Design review of a minibinder against a stress-response A/B barrel protein

The site on this bacterial stress-response A/B barrel domain-containing protein is chemically mixed. Its strands expose leucines and alanines among histidines and charged residues, and run into an arginine- and proline-bearing loop. A binder has to cover the nonpolar patches while finding partners for the polar groups that it takes out of water.

The target sequence is: MNYPIVISFRLIDRSASLERLVRDQAGRLGRHCVALAACCVTLEPAGRPRASSSLFHVRVDAKIADSSEAVQAHALDRDPYLATFSAFRVATNSLRLRAAS

The starting design, an 85-residue minibinder, is: MNIKDLFTKEQRKELYDYSEEWAKEKGYKLEGEPEIFVQLDSKGEKILAIALFRTKDGLLYIEGQPKSYDFKEVFEKLKKAFEEE

Nothing here has been tested at the bench; all structures and effects on binding are computed. Mutations always belong to the binder, and each trial is compared with the baseline, the best design up to that point.

1. F37L+Q39K alters the binder's first strand, where F37 rests against target H74 and L76, and Q39 touches L76 and hydrogen-bonds to its backbone. The pair is predicted to be tolerated, without net gain, so the baseline stands. In a shifted pose, L37 reaches only H74 and K39 merely grazes L76. A new salt bridge from binder E85 to target R48 may help offset these losses.

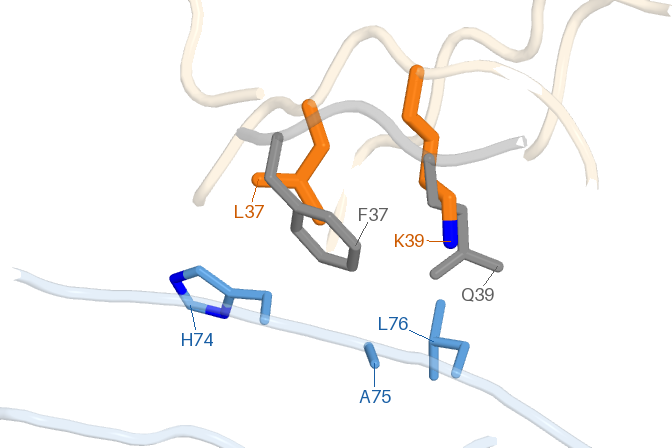
F37L+Q39K near target H74, A75 and L76, with old side chains in gray, new ones in orange and target residues in blue. Dashes in these pictures mark polar contacts in a single prediction; the text follows the consensus of the predictions, so the two can differ.

2. D5E+E33K changes two loop residues, neither in steady contact with the target. The prediction is highly advantageous, and this becomes the baseline. The pose moves, E5 hydrogen-bonds to target S94, and binder E85 settles against target P49, while K33 finds no lasting partner. Glutamate's extra methylene plausibly provides the reach that aspartate lacks, although the charge reversal at position 33 could also contribute.

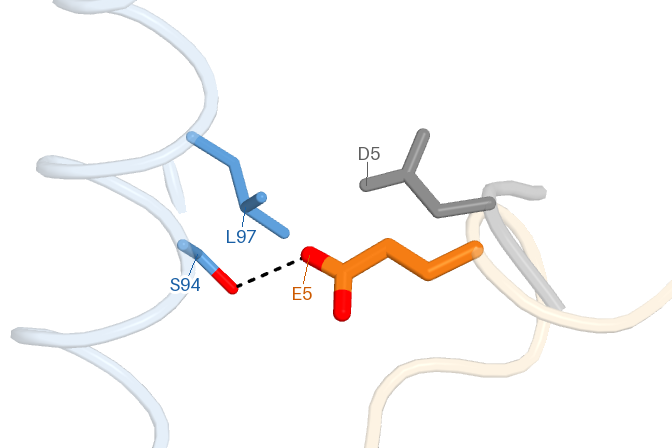
D5E beside target S94 and L97.

3. F37L+R54I+L59I touches all three binder strands. F37 covers target H74, A75 and L76, while R54 forms a salt bridge with target E44 near the like-charged R10. L59 lies on target E44, A46 and H57 and pairs with the G47 backbone. Together the mutations are predicted to be severely damaging. I59 keeps those contacts and adds a backbone bond to P45, but L37 retains only H74 and I54 loses touch with the target. Since F37L appears in the tolerated first trial, the missing salt bridge is a reasonable suspect.

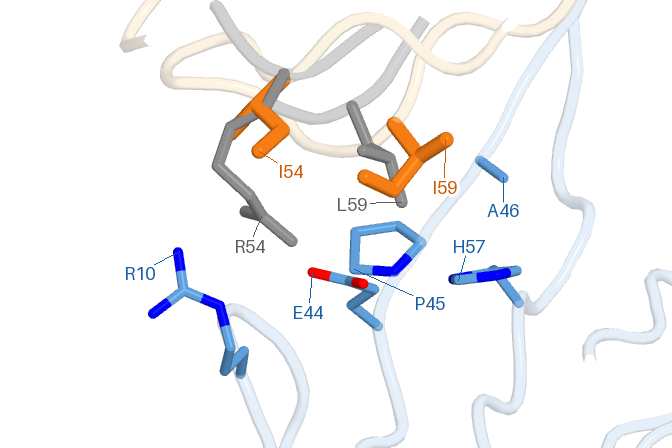
L59I and R54I with target R10, E44, P45, A46 and H57.

4. V38L+E63M+F82M replaces three residues that have no steady target contact in the baseline. This combination is predicted to be advantageous and is carried forward. M63 only brushes target L55 and L76, L38 and M82 stay off the interface, and binder E35 loses a salt bridge to target R59. A nonpolar side chain may suit the neighborhood of two leucines better than a carboxylate does, but the contacts explain little of the gain.

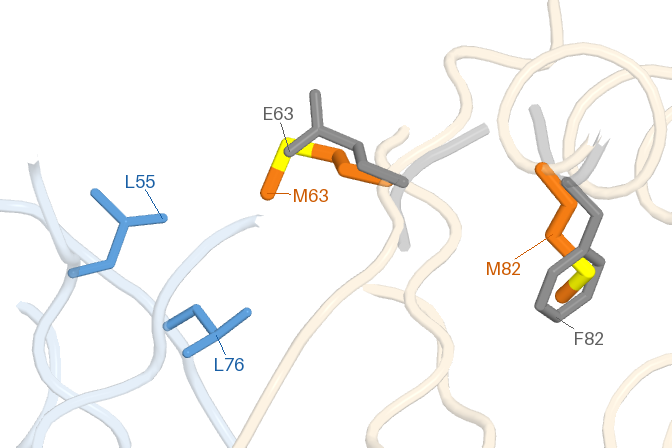
E63M and F82M, with target L55 and L76.

5. E5A+Q39F+M63Y acts on E5's hydrogen bond to target S94, Q39's bond to the target L76 backbone and M63's light contact with the two leucines. The predicted effect is severely damaging, and no reliable binding pose emerges. Neither alanine nor phenylalanine has a side chain that can make the original hydrogen bond, and two added rings may crowd the area around L76.

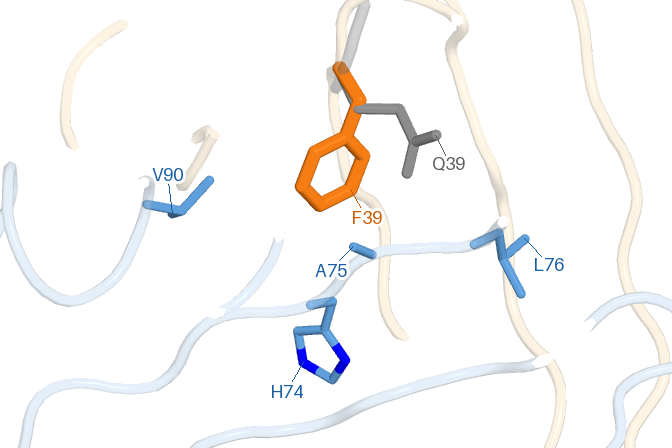
Q39F, with the variant laid onto the earlier pose, near target H74, A75, L76 and V90.

6. Q39W+L59K+E85Q replaces the glutamine at target L76, the leucine on target E44, A46 and H57, and the glutamate that pairs with target R48 and touches P49. Severe damage to binding is predicted. W39 lies against A75 and L76, but K59 and Q85 hold no steady contacts, and in the shifted pose binder Y61 loses its backbone bond to target G47. Lysine is probably a poor substitute for leucine here, even with E44 nearby, and glutamine lacks the charge to pair with arginine.

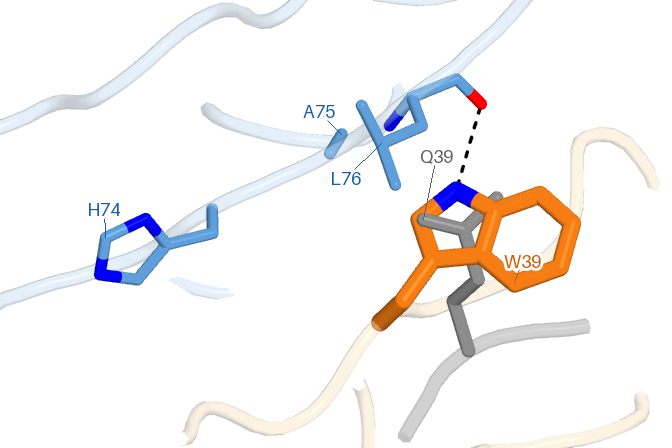
Q39W against target H74, A75 and L76.

7. In N2E+Q39R, the outgoing N2 just grazes target Q72, and Q39 bonds to the target L76 backbone. These two are predicted to be severely damaging, leaving the binder without a dependable placement. Arginine may be too bulky beside L76. Positive charge alone is a doubtful explanation, because lysine at position 39 is part of the tolerated first trial, and N2E may share the blame.

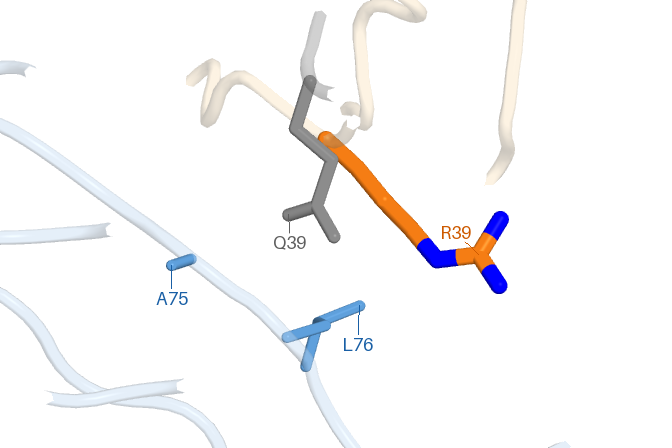
Q39R, with the variant laid onto the earlier pose, beside target A75 and L76.

8. E5Q+E84Y+E85Y removes three acids: E5 bonds to target S94, E84 has no steady partner, and E85 engages target R48 and P49. The set is predicted to be highly damaging. Y85 lies against both loop residues and hydrogen-bonds to R48, but Q5 and Y84 make no lasting contact. As the pose shifts, binder Q39 switches from the target L76 backbone to that of H74, binder I50 leaves L76, and binder E35 leaves H74. The ring's contacts apparently cannot make up for the lost charges and the displacement.

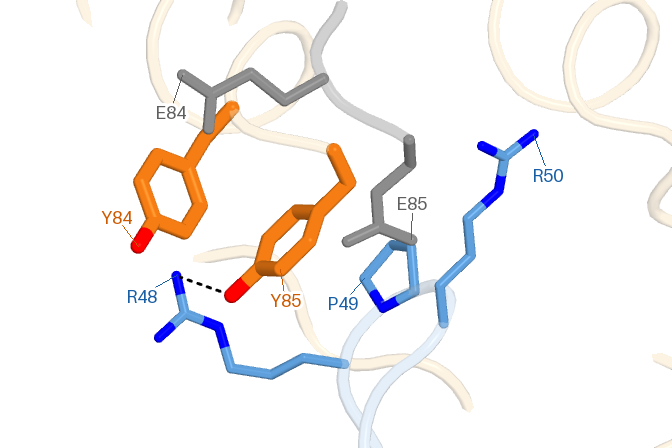
E85Y and E84Y near target R48, P49 and R50.

9. M1F+L60R+I62T involves M1, which grazes target V90; L60, which skims target G47, R48 and P49; and I62, which sits on P49. Here the prediction is strongly damaging. R60 contacts G47, F1 and T62 have no steady partners, and binder Q39 again slips toward target H74. Threonine offers the proline ring less nonpolar surface than isoleucine, and another arginine may be unwelcome beside this basic loop.

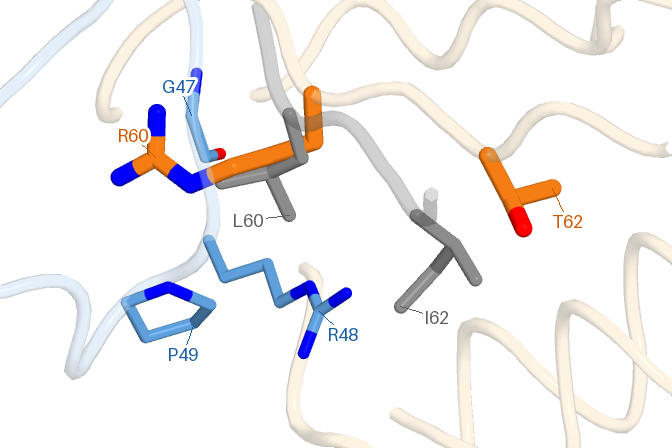
L60R and I62T along target G47, R48 and P49.

10. F37V+Y61D+M63L changes the ring on target H74 and L76, the methionine near target L55, and Y61. This tyrosine spans target A46, G47, R48, L55 and L76 and shares a backbone hydrogen bond with G47. The mutations are predicted to be severely damaging, with no trustworthy pose. Losing two aromatic rings probably uncovers much of the nonpolar patch, and aspartate would put a charge beside its leucines.

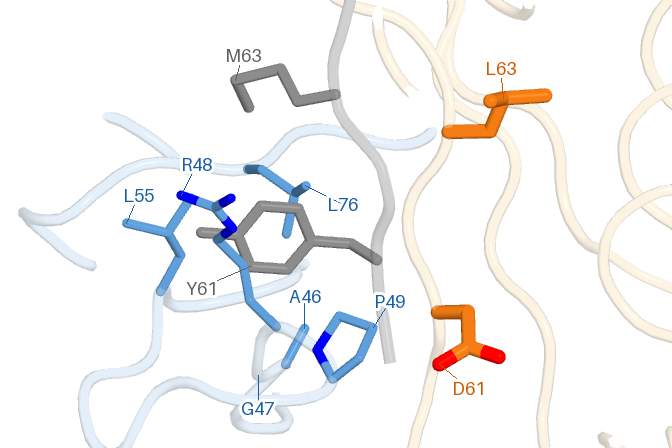
Y61D and M63L, with the variant laid onto the earlier pose, near target A46, G47, R48, P49, L55 and L76.

11. W22Y+F37K substitutes W22, in faint contact with target P49, and F37, which covers target H74 and L76. A damaging effect is predicted. Y22 still only brushes the proline, while K37 keeps H74 and hydrogen-bonds to target Q72. The pose slides as in trials 8 and 9, and positions 37 and 50 both lose L76. The new polar bond seems insufficient to replace that nonpolar contact.

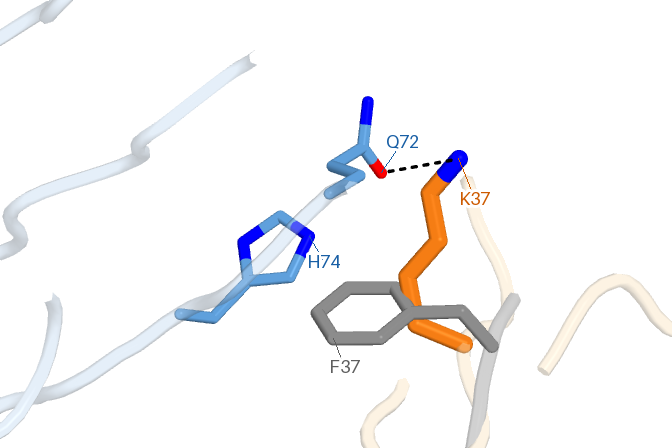
F37K with target Q72 and H74, the old binder laid onto the new pose.

12. F37Y+L60F+E85D modifies the ring on target H74 and L76, the leucine skimming target G47 to P49, and the glutamate paired with target R48. This trio is predicted to be damaging. F60 gains firmer contact with P49, but Y37 holds only H74, and D85 touches P49 without forming the salt bridge. Aspartate is probably too short, and tyrosine's hydroxyl may keep the ring from settling against L76.

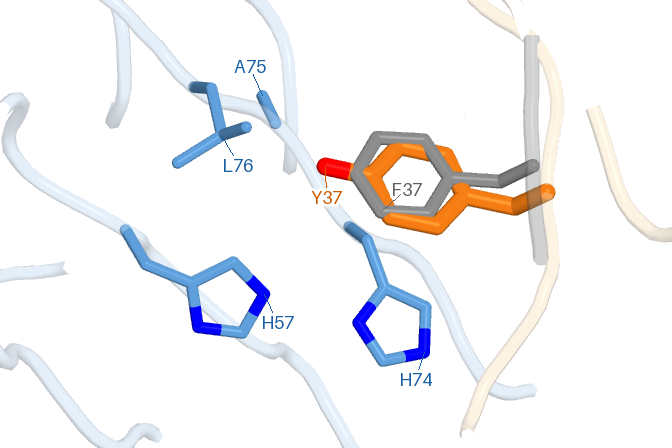
F37Y near target H57, H74, A75 and L76.

13. Q39M+Y61H+E85Q replaces Q39 at the target L76 backbone, Y61 across the target's leucine patch and loop, and E85 at target R48. Predicted binding suffers severe damage, and no convincing pose remains. Histidine is aromatic but smaller and more polar than tyrosine, so it may cover the patch poorly. The other two mutations remove a hydrogen-bonding amide and a charge, leaving the cause uncertain.

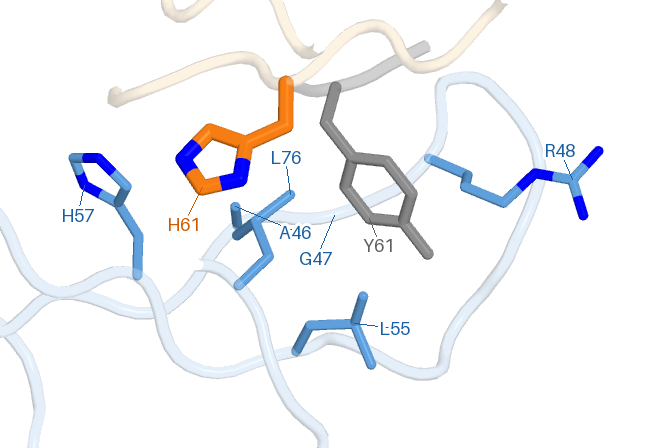
Q39M's companion mutation Y61H, with the variant laid onto the earlier pose, among target A46, G47, R48, L55, H57 and L76.

14. E35P+Y61M changes E35, which leans on target H74, along with the tyrosine reaching from target A46 to L76. The pair is predicted to be severely damaging and yields no reliable complex. Methionine is nonpolar but lacks a broad, flat face. Proline has no backbone NH and could independently disturb the binder's first strand.

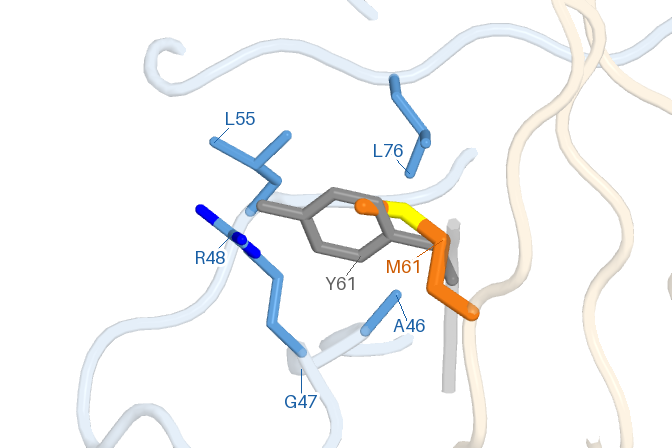
Y61M, with the variant laid onto the earlier pose, near target A46, G47, R48, L55 and L76.

15. E35R+Y61N revisits the same two residues, the glutamate on target H74 and the tyrosine over target L55 and L76. The prediction is severely damaging, again without a credible pose. Asparagine is probably too small and polar to bridge the leucines, and the charge reversal at position 35 may add to the cost.

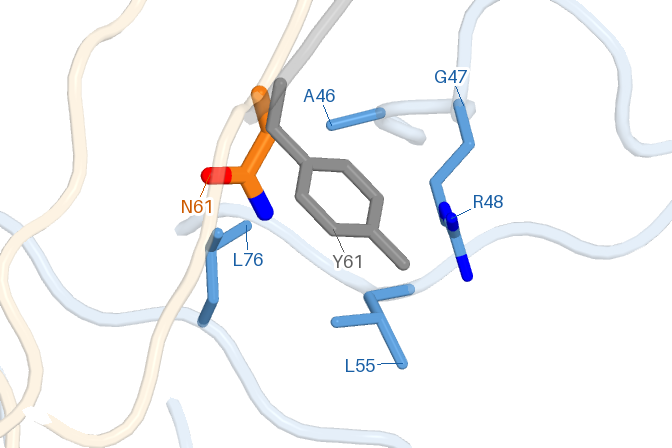
Y61N, with the variant laid onto the earlier pose, near target A46, G47, R48, L55 and L76.

16. R54Q+L60N exchanges the arginine paired with target E44 and the leucine lightly touching target G47, R48 and P49. Both together are predicted to be severely damaging, and the binder cannot be placed with confidence. As in trial 3, position 54 loses its charge, suggesting that attraction to E44 outweighs repulsion from target R10. Asparagine's weak preference for strands could also unsettle the binder's third strand.

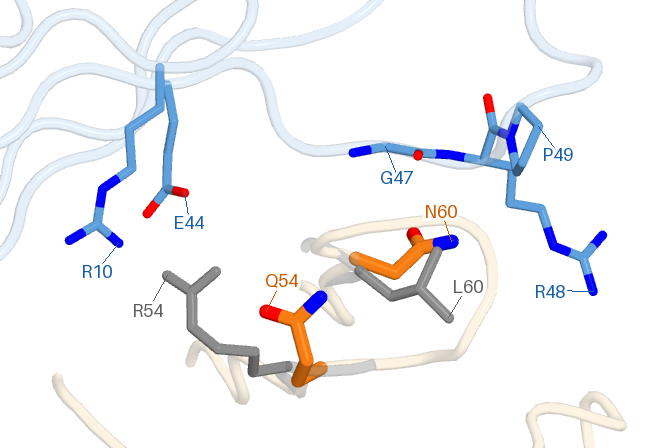
L60N and R54Q with target R10, E44, G47, R48 and P49.

The best design overall comes from trial 4 and carries D5E+E33K+V38L+E63M+F82M. Its predicted binding is far better than that of the start, and its interface is modelled with confidence.

The final sequence is: MNIKELFTKEQRKELYDYSEEWAKEKGYKLEGKPEIFLQLDSKGEKILAIALFRTKDGLLYIMGQPKSYDFKEVFEKLKKAMEEE

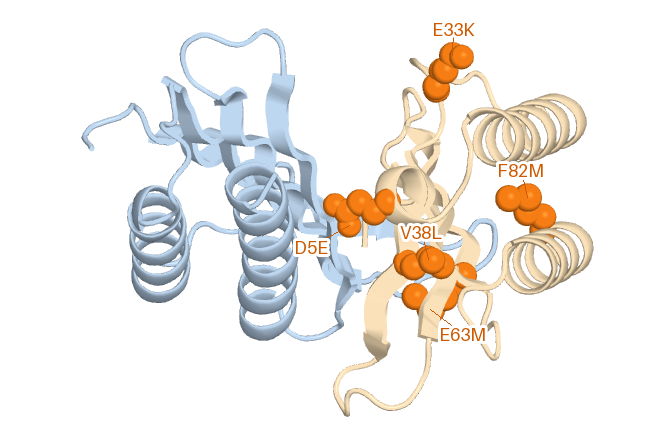
The whole final complex, with the target in pale blue, the binder in pale orange and side chains that differ from the start as orange spheres.

For this target, the predictions favor a binder strand that pairs with the G47 backbone and sets nonpolar side chains beside it. Binder L59 covers target E44, A46 and H57, Y61 spreads a large aromatic ring across target L55, L76 and the loop, and I62 meets target P49. From the other strands, F37 and I50 close over target L76, L52 rests on target H57, and E35 joins F37 at target H74.

Around this core, the predictions favor polar groups with enough reach: arginine at binder position 54 for target E44, and glutamates at 5 and 85 for target S94 and R48. Glutamine at 39 suits the target L76 backbone, though lysine is tolerated in one background.

The predictions argue against smaller side chains at 61, bulky ones at 39, lysine at 59, polar residues at 60 and 62, and neutralizing 54 or 85. Every trial combines mutations, so these preferences for individual positions remain inferences.